Biochemist: The target is a YlxR domain-containing protein from Mycoplasmatota: MNEKNNYSRKCVVTNKIFPIDELIRFDYNKIENKVTLDLEKNKKGRGCYLLNNQELWTIFFSKKCLNRSFKTNLSSKDYEVLYKELEEVLWRKKQTE

The starting nanobody, numbered sequentially along its chain, is: EVQLVESGGGLVQPGGSLRLSCAASGRTGDTYSMGWYRQAPGKGRELVAGINSVFDSTGYADSVKGRFTISRDNAKNTLYLQMNSLRPEDTAVYYCAFSRLIPLRIRPSDVNYWGQGTLVTVSS

Backbone model:
Amino acid sequence: MNEKNNYSRKCVVTNKIFPIDELIRFDYNKIENKVTLDLEKNKKGRGCYLLNNQELWTIFFSKKCLNRSFKTNLSSKDYEVLYKELEEVLWRKKQTE
Amino acid sequence: EVQLVESGGGLVQPGGSLRLSCAASGRTGDTYSMGWYRQAPGKGRELVAGINSVFDSTGYADSVKGRFTISRDNAKNTLYLQMNSLRPEDTAVYYCAFSRLIPLRIRPSDVNYWGQGTLVTVSS
């Protein structure tokens, strides 16, 4: 695994450093005050990263980790939108069992 | 630990309805998912419907979408599955499932607690 992975970032839940290809990026657009899921890691806003591990989902969503990271007040509805997008992407990998 | 007790299974004619209940007790916490799985003879357990405690988001297998409705009563700590327009292929043992993870489409091997199962038979 060495394609786009020439850097590392801190996971917002664990505070440990991981290669970028193991992380999920969320993008904060300060002008629009919007957070979106950045699967291609090509958006221009401020980034926050979550290790691609579904056990961390519980902490990430229940503690609203993006609010502190981006210093913004995202609602439960905002998190529901992100959760549904993330579940669609990651769920496919868990169905091969 | 969490204990799950299903009820409401039985014999019903095609086109009929049943409502399954799953009473949860023990240390559930506030963050989890619950769901209904089913197992027909000779097959593995498959997800039927799920709901999580954080968003009350629901999900359904394509085979039951539009016919089955999952719901939860937080005060009673009880999960329900309303099954309408039942068909013979819905015949299975239905299991209540509890997971400490919030994704709904968790593999059966990632479920933390299972109920004992309740048999649903759809036959004329």
């Amino acid at each position: 695994m060495n394609e786009k992975n020439n850097y590392s970032r801190k996971c917002v839940v664990t505070n440990k450093i991981f290669p970028i290809d193991e992380l999920i990026r969320f993008d904060y657009n300060k002008i629009e005050n919007k957070v979106t899921l950045d699967l291609e890691k090509n958006k221009k806003g401020r980034g926050c990263y979550l290790l691609n591990n579904q056990e961390l989902w519980t902490i990430f969503f229940s503690k609203k980790c993006l609010n502190r990271s981006f210093k913004t007040n995202l609602s439960s509805k905002d998190y529901e939108v992100l959760y549904k997008e993330l579940e669609e992407v990651l769920w496919r990998k868990k169905q091969t069992e | 630990e969490v204990q799950l007790v299903e009820s409401g299974g039985g014999l019903v004619q095609p086109g009929g309805s049943l409502r399954l209940s799953c009473a949860a007790s023990g240390r559930t916490g506030d963050t989890y998912s619950m769901g209904w799985y089913r197992q027909a003879p000779g097959k593995g357990r498959e997800l039927v419907a799920g709901i999580n405690s954080v968003f009350d988001s629901t999900g359904y297998a394509d085979s039951v979408k539009g016919r089955f409705t999952i719901s939860r009563d937080n005060a009673k700590n009880t999960l329900y599955l309303q099954m309408n327009s039942l068909r013979p292929e819905d015949t299975a043992v239905y299991y209540c499932a509890f997971s400490r993870l919030i994704p709904l489409r968790i593999r059966p091997s990632d479920v933390n607690y299972w109920g004992q199962g309740t048999l649903v038979t759809v036959s004329s």

Structural biologist: Every structure and outcome here reflects a computed view of the interface, not a measurement.

Biochemist: What do the binder replacements S57T and P103F do?

Structural biologist: Ser57 in CDR2 grazes the target's Glu80, Tyr83 and Lys84, while Pro103 in CDR3 rests on target Gln54 and Trp57. The mutant ranks higher and becomes the template, the design we build on. Thr57 settles against target Tyr83 and Lys84, and Phe103 reaches target Trp57, Phe61, Tyr83, Leu86, Glu87 and Leu90, although binder Ile102 loses Trp57. The ring probably fills a hydrophobic patch, but either replacement could contribute.

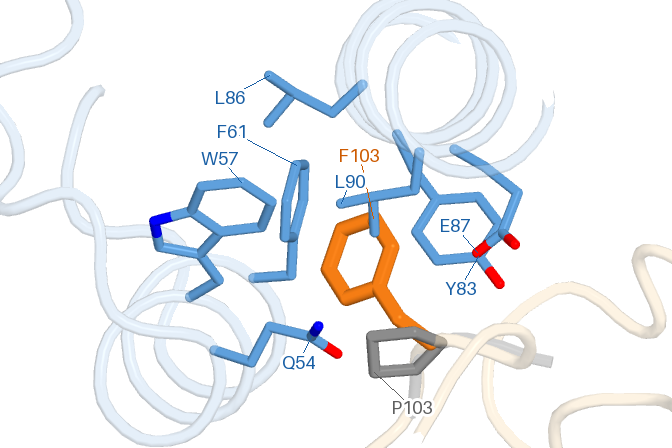
P103F beside target Trp57, Phe61 and Tyr83, with the old side chain gray, the new one orange and target residues blue. Each close-up shows one of several predicted models, with close polar atoms joined by dashes; the text follows the consensus of the predictions, so the two can differ.

Biochemist: What about R105Y?

Structural biologist: Arg105 in CDR3 lies against target Leu90 and Trp91. This mutant ranks about level, so the template stays. Tyr105 contacts target Glu87 and hydrogen-bonds to it through the backbone, while binder Thr57 gains a bond to target Glu80. Gains and losses may cancel.

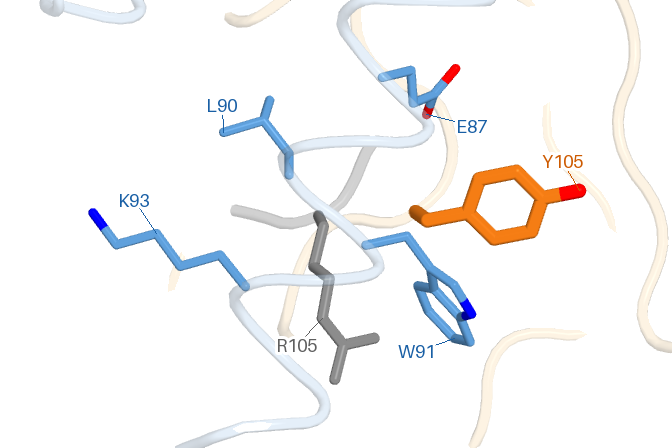
R105Y with target Glu87, Leu90 and Trp91.

Biochemist: And N52F with I102D?

Structural biologist: Asn52 in CDR2 hydrogen-bonds to target Tyr83. Ile102 in CDR3 touches target Thr58, Phe61 and Tyr83, its backbone bonding to Thr58 and Tyr83. The pair ranks far lower, with no reliable binding pose. Burying a charge beside aromatic rings could be responsible, as could losing the asparagine's bond.

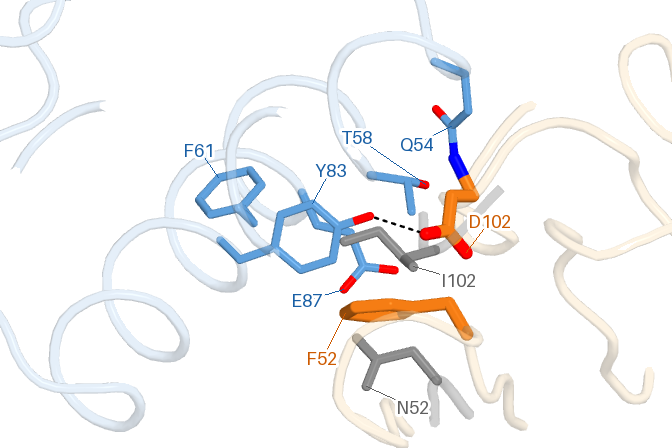
I102D and N52F near target Thr58, Phe61 and Tyr83.

Biochemist: How do L101N and I102W fare?

Structural biologist: Leu101 in CDR3 leans on target Gln54 and Glu55, and Ile102 on target Thr58, Phe61 and Tyr83. Ranking far higher, this mutant becomes the template. Asn101 hydrogen-bonds to target Thr58, and Trp102 keeps the backbone bonds while covering target Thr58, Phe61 and Ser62. Binder Arg105 also gains a bond to the backbone of target Leu90. A polar partner and a broad ring plausibly suit this partly polar helix face, though I can't separate their effects.

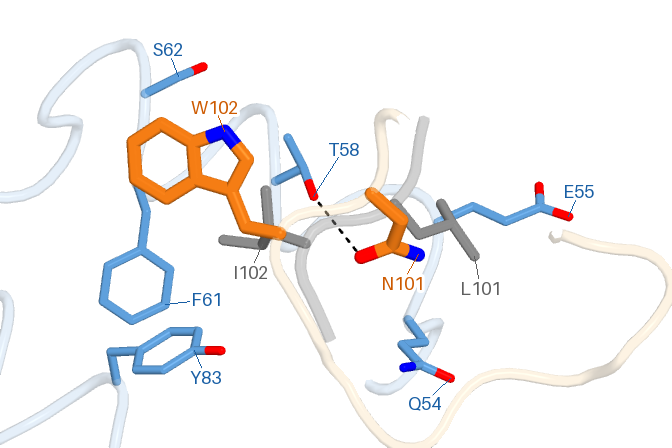
I102W and L101N with target Thr58, Phe61 and Ser62.

Biochemist: What happens with F55R and W102F?

Structural biologist: Phe55 in CDR2 sits against target Tyr79, Glu80 and Tyr83, and Trp102 against target Thr58, Phe61 and Ser62. The result ranks far lower and cannot be placed with confidence. Arginine may suit the tyrosines poorly, or the smaller ring at 102 may cover too little.

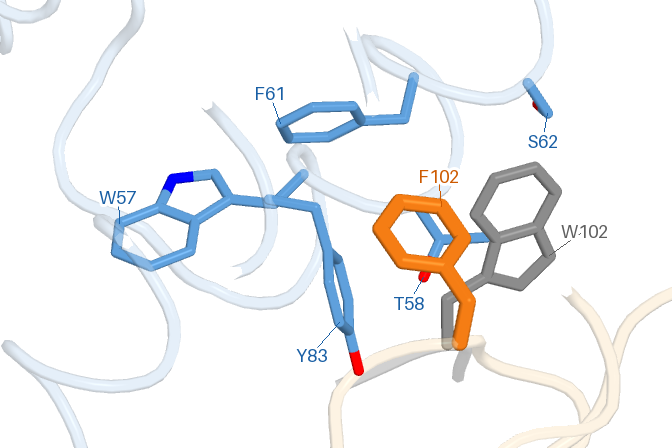
W102F laid onto the template's pose, near target Thr58, Phe61 and Ser62.

Biochemist: And F103V alone?

Structural biologist: Phe103 occupies the patch that includes target Trp57, Phe61, Leu86 and Leu90. With valine the design ranks far lower, and its pose is uncertain. Valine is hydrophobic too, but probably too short to span this surface.

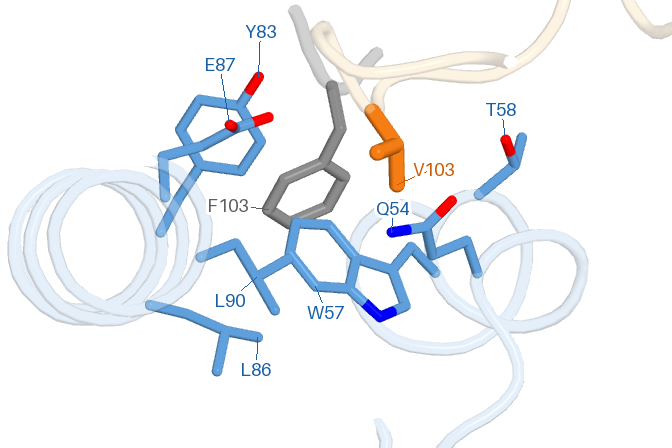
F103V among target Trp57, Tyr83, Leu86 and Leu90.

Biochemist: What about R105L with S109Y?

Structural biologist: In this template, Arg105 lies on target Leu90 and Trp91 and bonds to their backbone and that of Lys93. Its own backbone bonds to target Gln54 and Glu87. Ser109 in CDR3 has no consistent contact. The mutant ranks far lower. Neither new residue holds the target, and the pose shifts: binder Asn101 loses its bond to target Thr58, and binder Trp102 trades target Ser62 for Tyr83. Losing the arginine's bonds may matter, but tyrosine was tolerated there earlier, and S109Y could contribute.

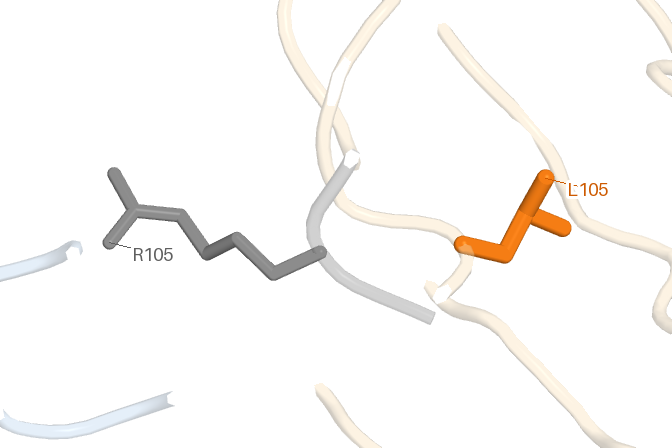
R105L, with the template laid onto the mutant's pose.

Biochemist: What does F55W do?

Structural biologist: Phe55 touches target Tyr79, Glu80 and Tyr83. Tryptophan ranks higher and is carried forward in the template. It keeps those contacts and adds hydrogen bonding to target Ser76, including its backbone. The likely advantage is that indole offers an NH donor while preserving aromatic packing.

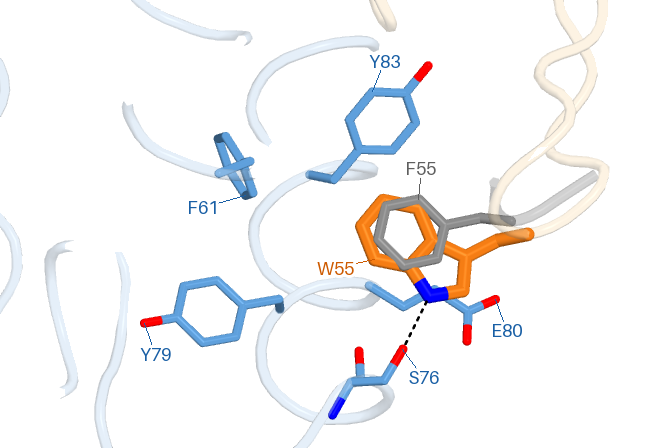
F55W with target Ser76, Tyr79, Glu80 and Tyr83.

Biochemist: How about G59Y plus F103Y?

Structural biologist: Gly59 in CDR2 only brushes target Trp91, while Phe103 fills the hydrophobic patch. Together the replacements rank far lower, leaving no dependable pose. Added bulk at 59 or a buried hydroxyl at 103 might explain it.

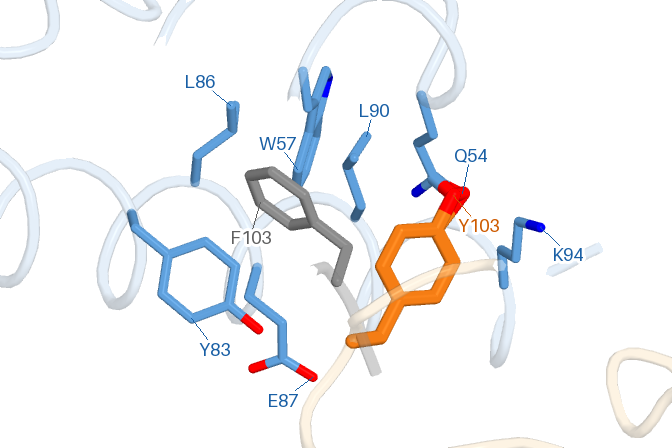
F103Y near target Trp57, Leu86, Leu90 and Lys94.

Biochemist: And L104R?

Structural biologist: Leu104 in CDR3 rests on target Glu87 and bonds to it through the backbone. Arginine ranks far lower. One might expect a salt bridge, but no trustworthy pose emerges, and the contacts don't explain the result.

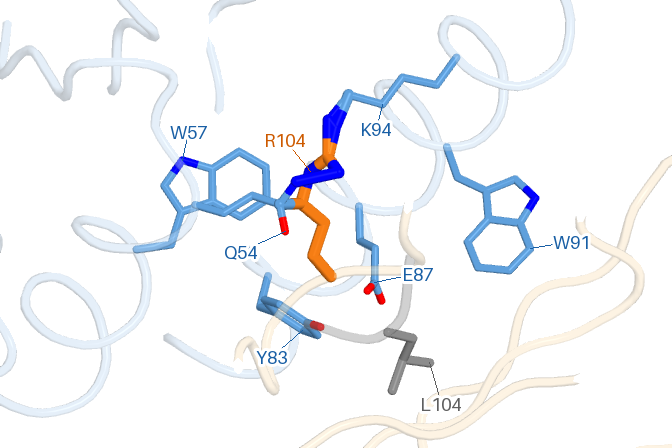
L104R beside target Glu87, Trp91 and Lys94.

Biochemist: What does F103Y do by itself?

Structural biologist: Phe103 is surrounded by the target's aromatic rings and leucines, along with Glu87. Even alone, this replacement ranks far lower, without a settled pose. Only a hydroxyl is added, so the site seems to lack either room or a bonding partner for it.

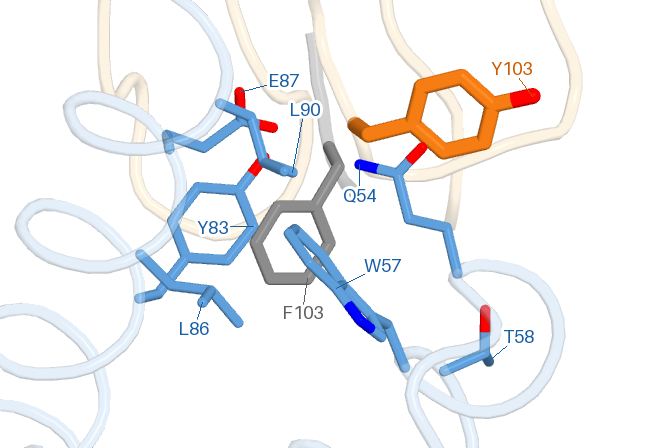
F103Y among target Trp57, Tyr83, Leu86 and Leu90.

Biochemist: And G59L by itself?

Structural biologist: Gly59 makes only glancing contact with target Trp91. The leucine mutant ranks far lower, and its placement is unreliable. So faint a contact explains little; perhaps there is no space for a large side chain, or the binder needs glycine's backbone flexibility.

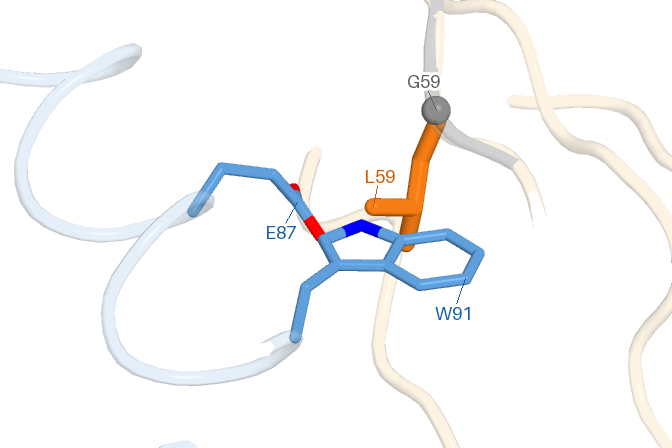
G59L laid onto the template's pose, near target Glu87 and Trp91.

Biochemist: What comes of W55L with W102V?

Structural biologist: Trp55 spans target Ser76, Tyr79, Glu80 and Tyr83, and Trp102 covers target Thr58, Phe61 and Ser62. This combination ranks far lower and yields no convincing complex. Smaller aliphatic groups probably cannot replace the broad rings at one or both sites.

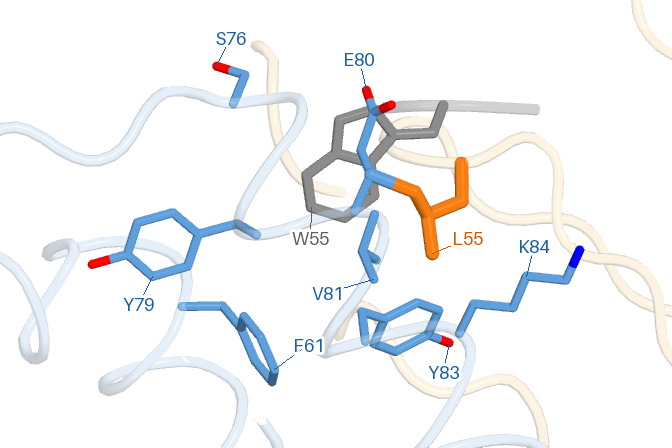
W55L with target Ser76, Tyr79 and Tyr83.

Biochemist: What about W102P and F103G?

Structural biologist: Both original rings touch target Phe61, and the backbone of Trp102 bonds to target Thr58 and Tyr83. The mutant ranks far lower, with its pose unresolved. Both aromatic side chains disappear, proline lacks a backbone NH, and the pair may reshape the loop.

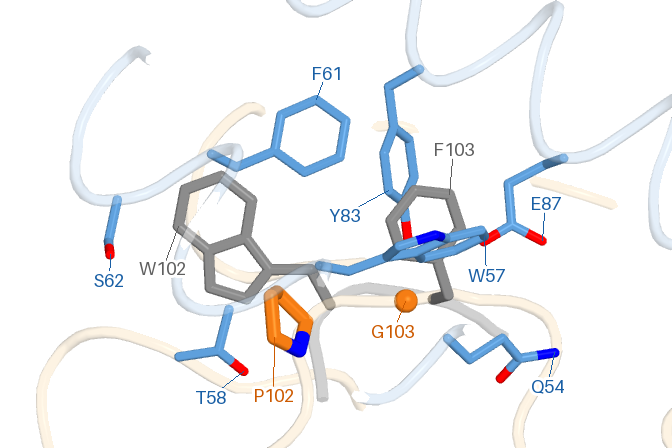
F103G and W102P near target Trp57, Thr58, Phe61 and Tyr83.

Biochemist: And W55G with R105Y?

Structural biologist: Trp55 bonds to target Ser76 beside the tyrosines, while Arg105 runs along target Leu90, Trp91 and Gln95. This design ranks far lower and has no reliable placement. Since R105Y was neutral in an earlier template, I suspect the lost tryptophan, though the arginine now has more bonds to lose.

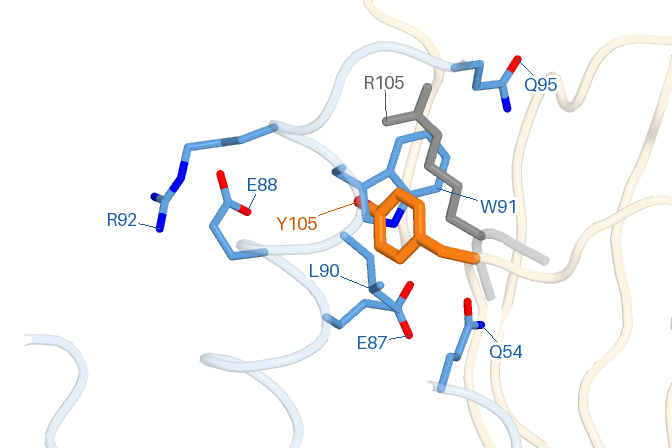
R105Y laid onto the template's pose, with target Leu90, Trp91 and Gln95.

Biochemist: How do G59S and R107Y fare?

Structural biologist: Gly59 skims target Trp91, and Arg107 in CDR3 forms salt bridges with target Glu55 and Glu97. They rank far lower, giving no clear pose. Lost charge pairing is a plausible cause, but even serine may be unwelcome at 59.

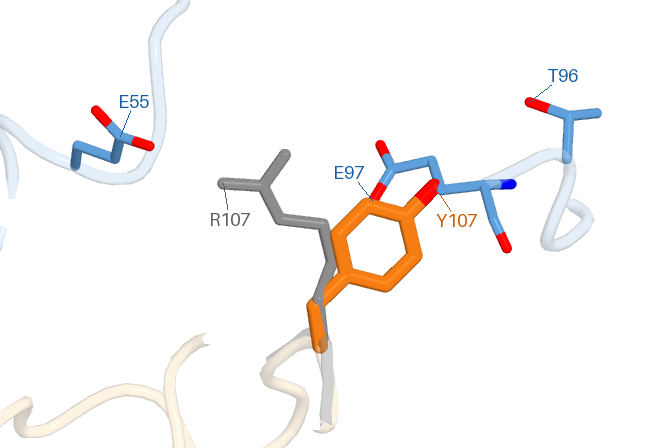
R107Y laid onto the template's pose, near target Glu55 and Glu97.

Biochemist: What about T57I with F103K?

Structural biologist: Thr57 touches target Tyr83 and Lys84, and Phe103 sits in the hydrophobic patch. The mutant ranks far lower, with no credible arrangement. Burying lysine's charge is probably costly, although T57I is not tested separately.

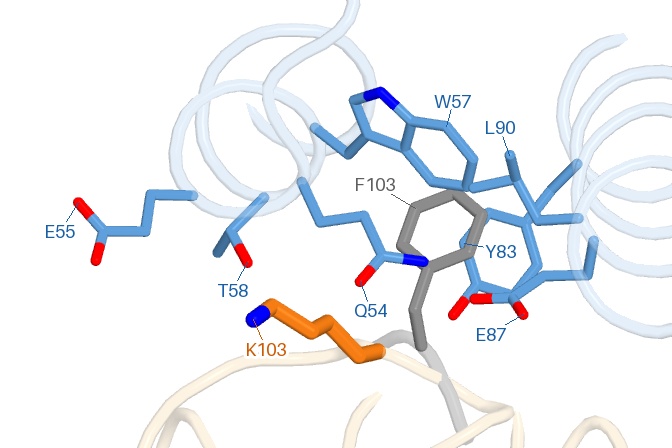
F103K among target Trp57, Tyr83, Glu87 and Leu90.

Biochemist: Which design is best overall?

Structural biologist: The template carrying F55W, S57T, L101N, I102W and P103F. It ranks far higher than the start, and its interface is confidently predicted. Its sequence is: EVQLVESGGGLVQPGGSLRLSCAASGRTGDTYSMGWYRQAPGKGRELVAGINSVWDTTGYADSVKGRFTISRDNAKNTLYLQMNSLRPEDTAVYYCAFSRNWFLRIRPSDVNYWGQGTLVTVSS

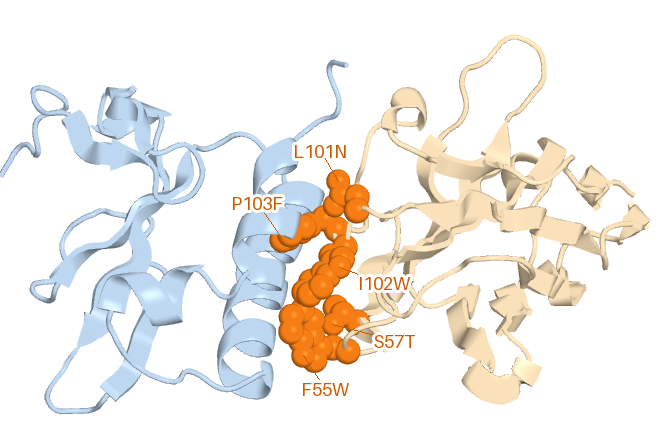
The whole final complex, with the target pale blue, the binder pale orange and side chains that differ from the start as orange spheres.

Biochemist: So what does this target want from a binder?

Structural biologist: The predictions favor aromatic side chains against its helices, edged with hydrogen bonds. The clearest cases are binder Phe103, in the patch around target Trp57, Phe61 and Leu90, and binder Trp55, which meets the tyrosines and bonds to target Ser76. Binder Asn101 and Trp102 are favored as a pair around target Thr58.

The best design also keeps small polar residues, Asn52 and Thr57, against target Tyr83, and Leu104 against target Glu87. Its Arg105 bonds to the target's backbone and its Arg107 pairs with target glutamates, though no single replacement shows that either is essential.

On the binder, the predictions argue against valine or tyrosine at 103, arginine at 104 and leucine in place of Gly59. Less certainly, because those replacements come in pairs, they disfavor putting a charge or a small side chain at 55 or 102, or a charge at 103.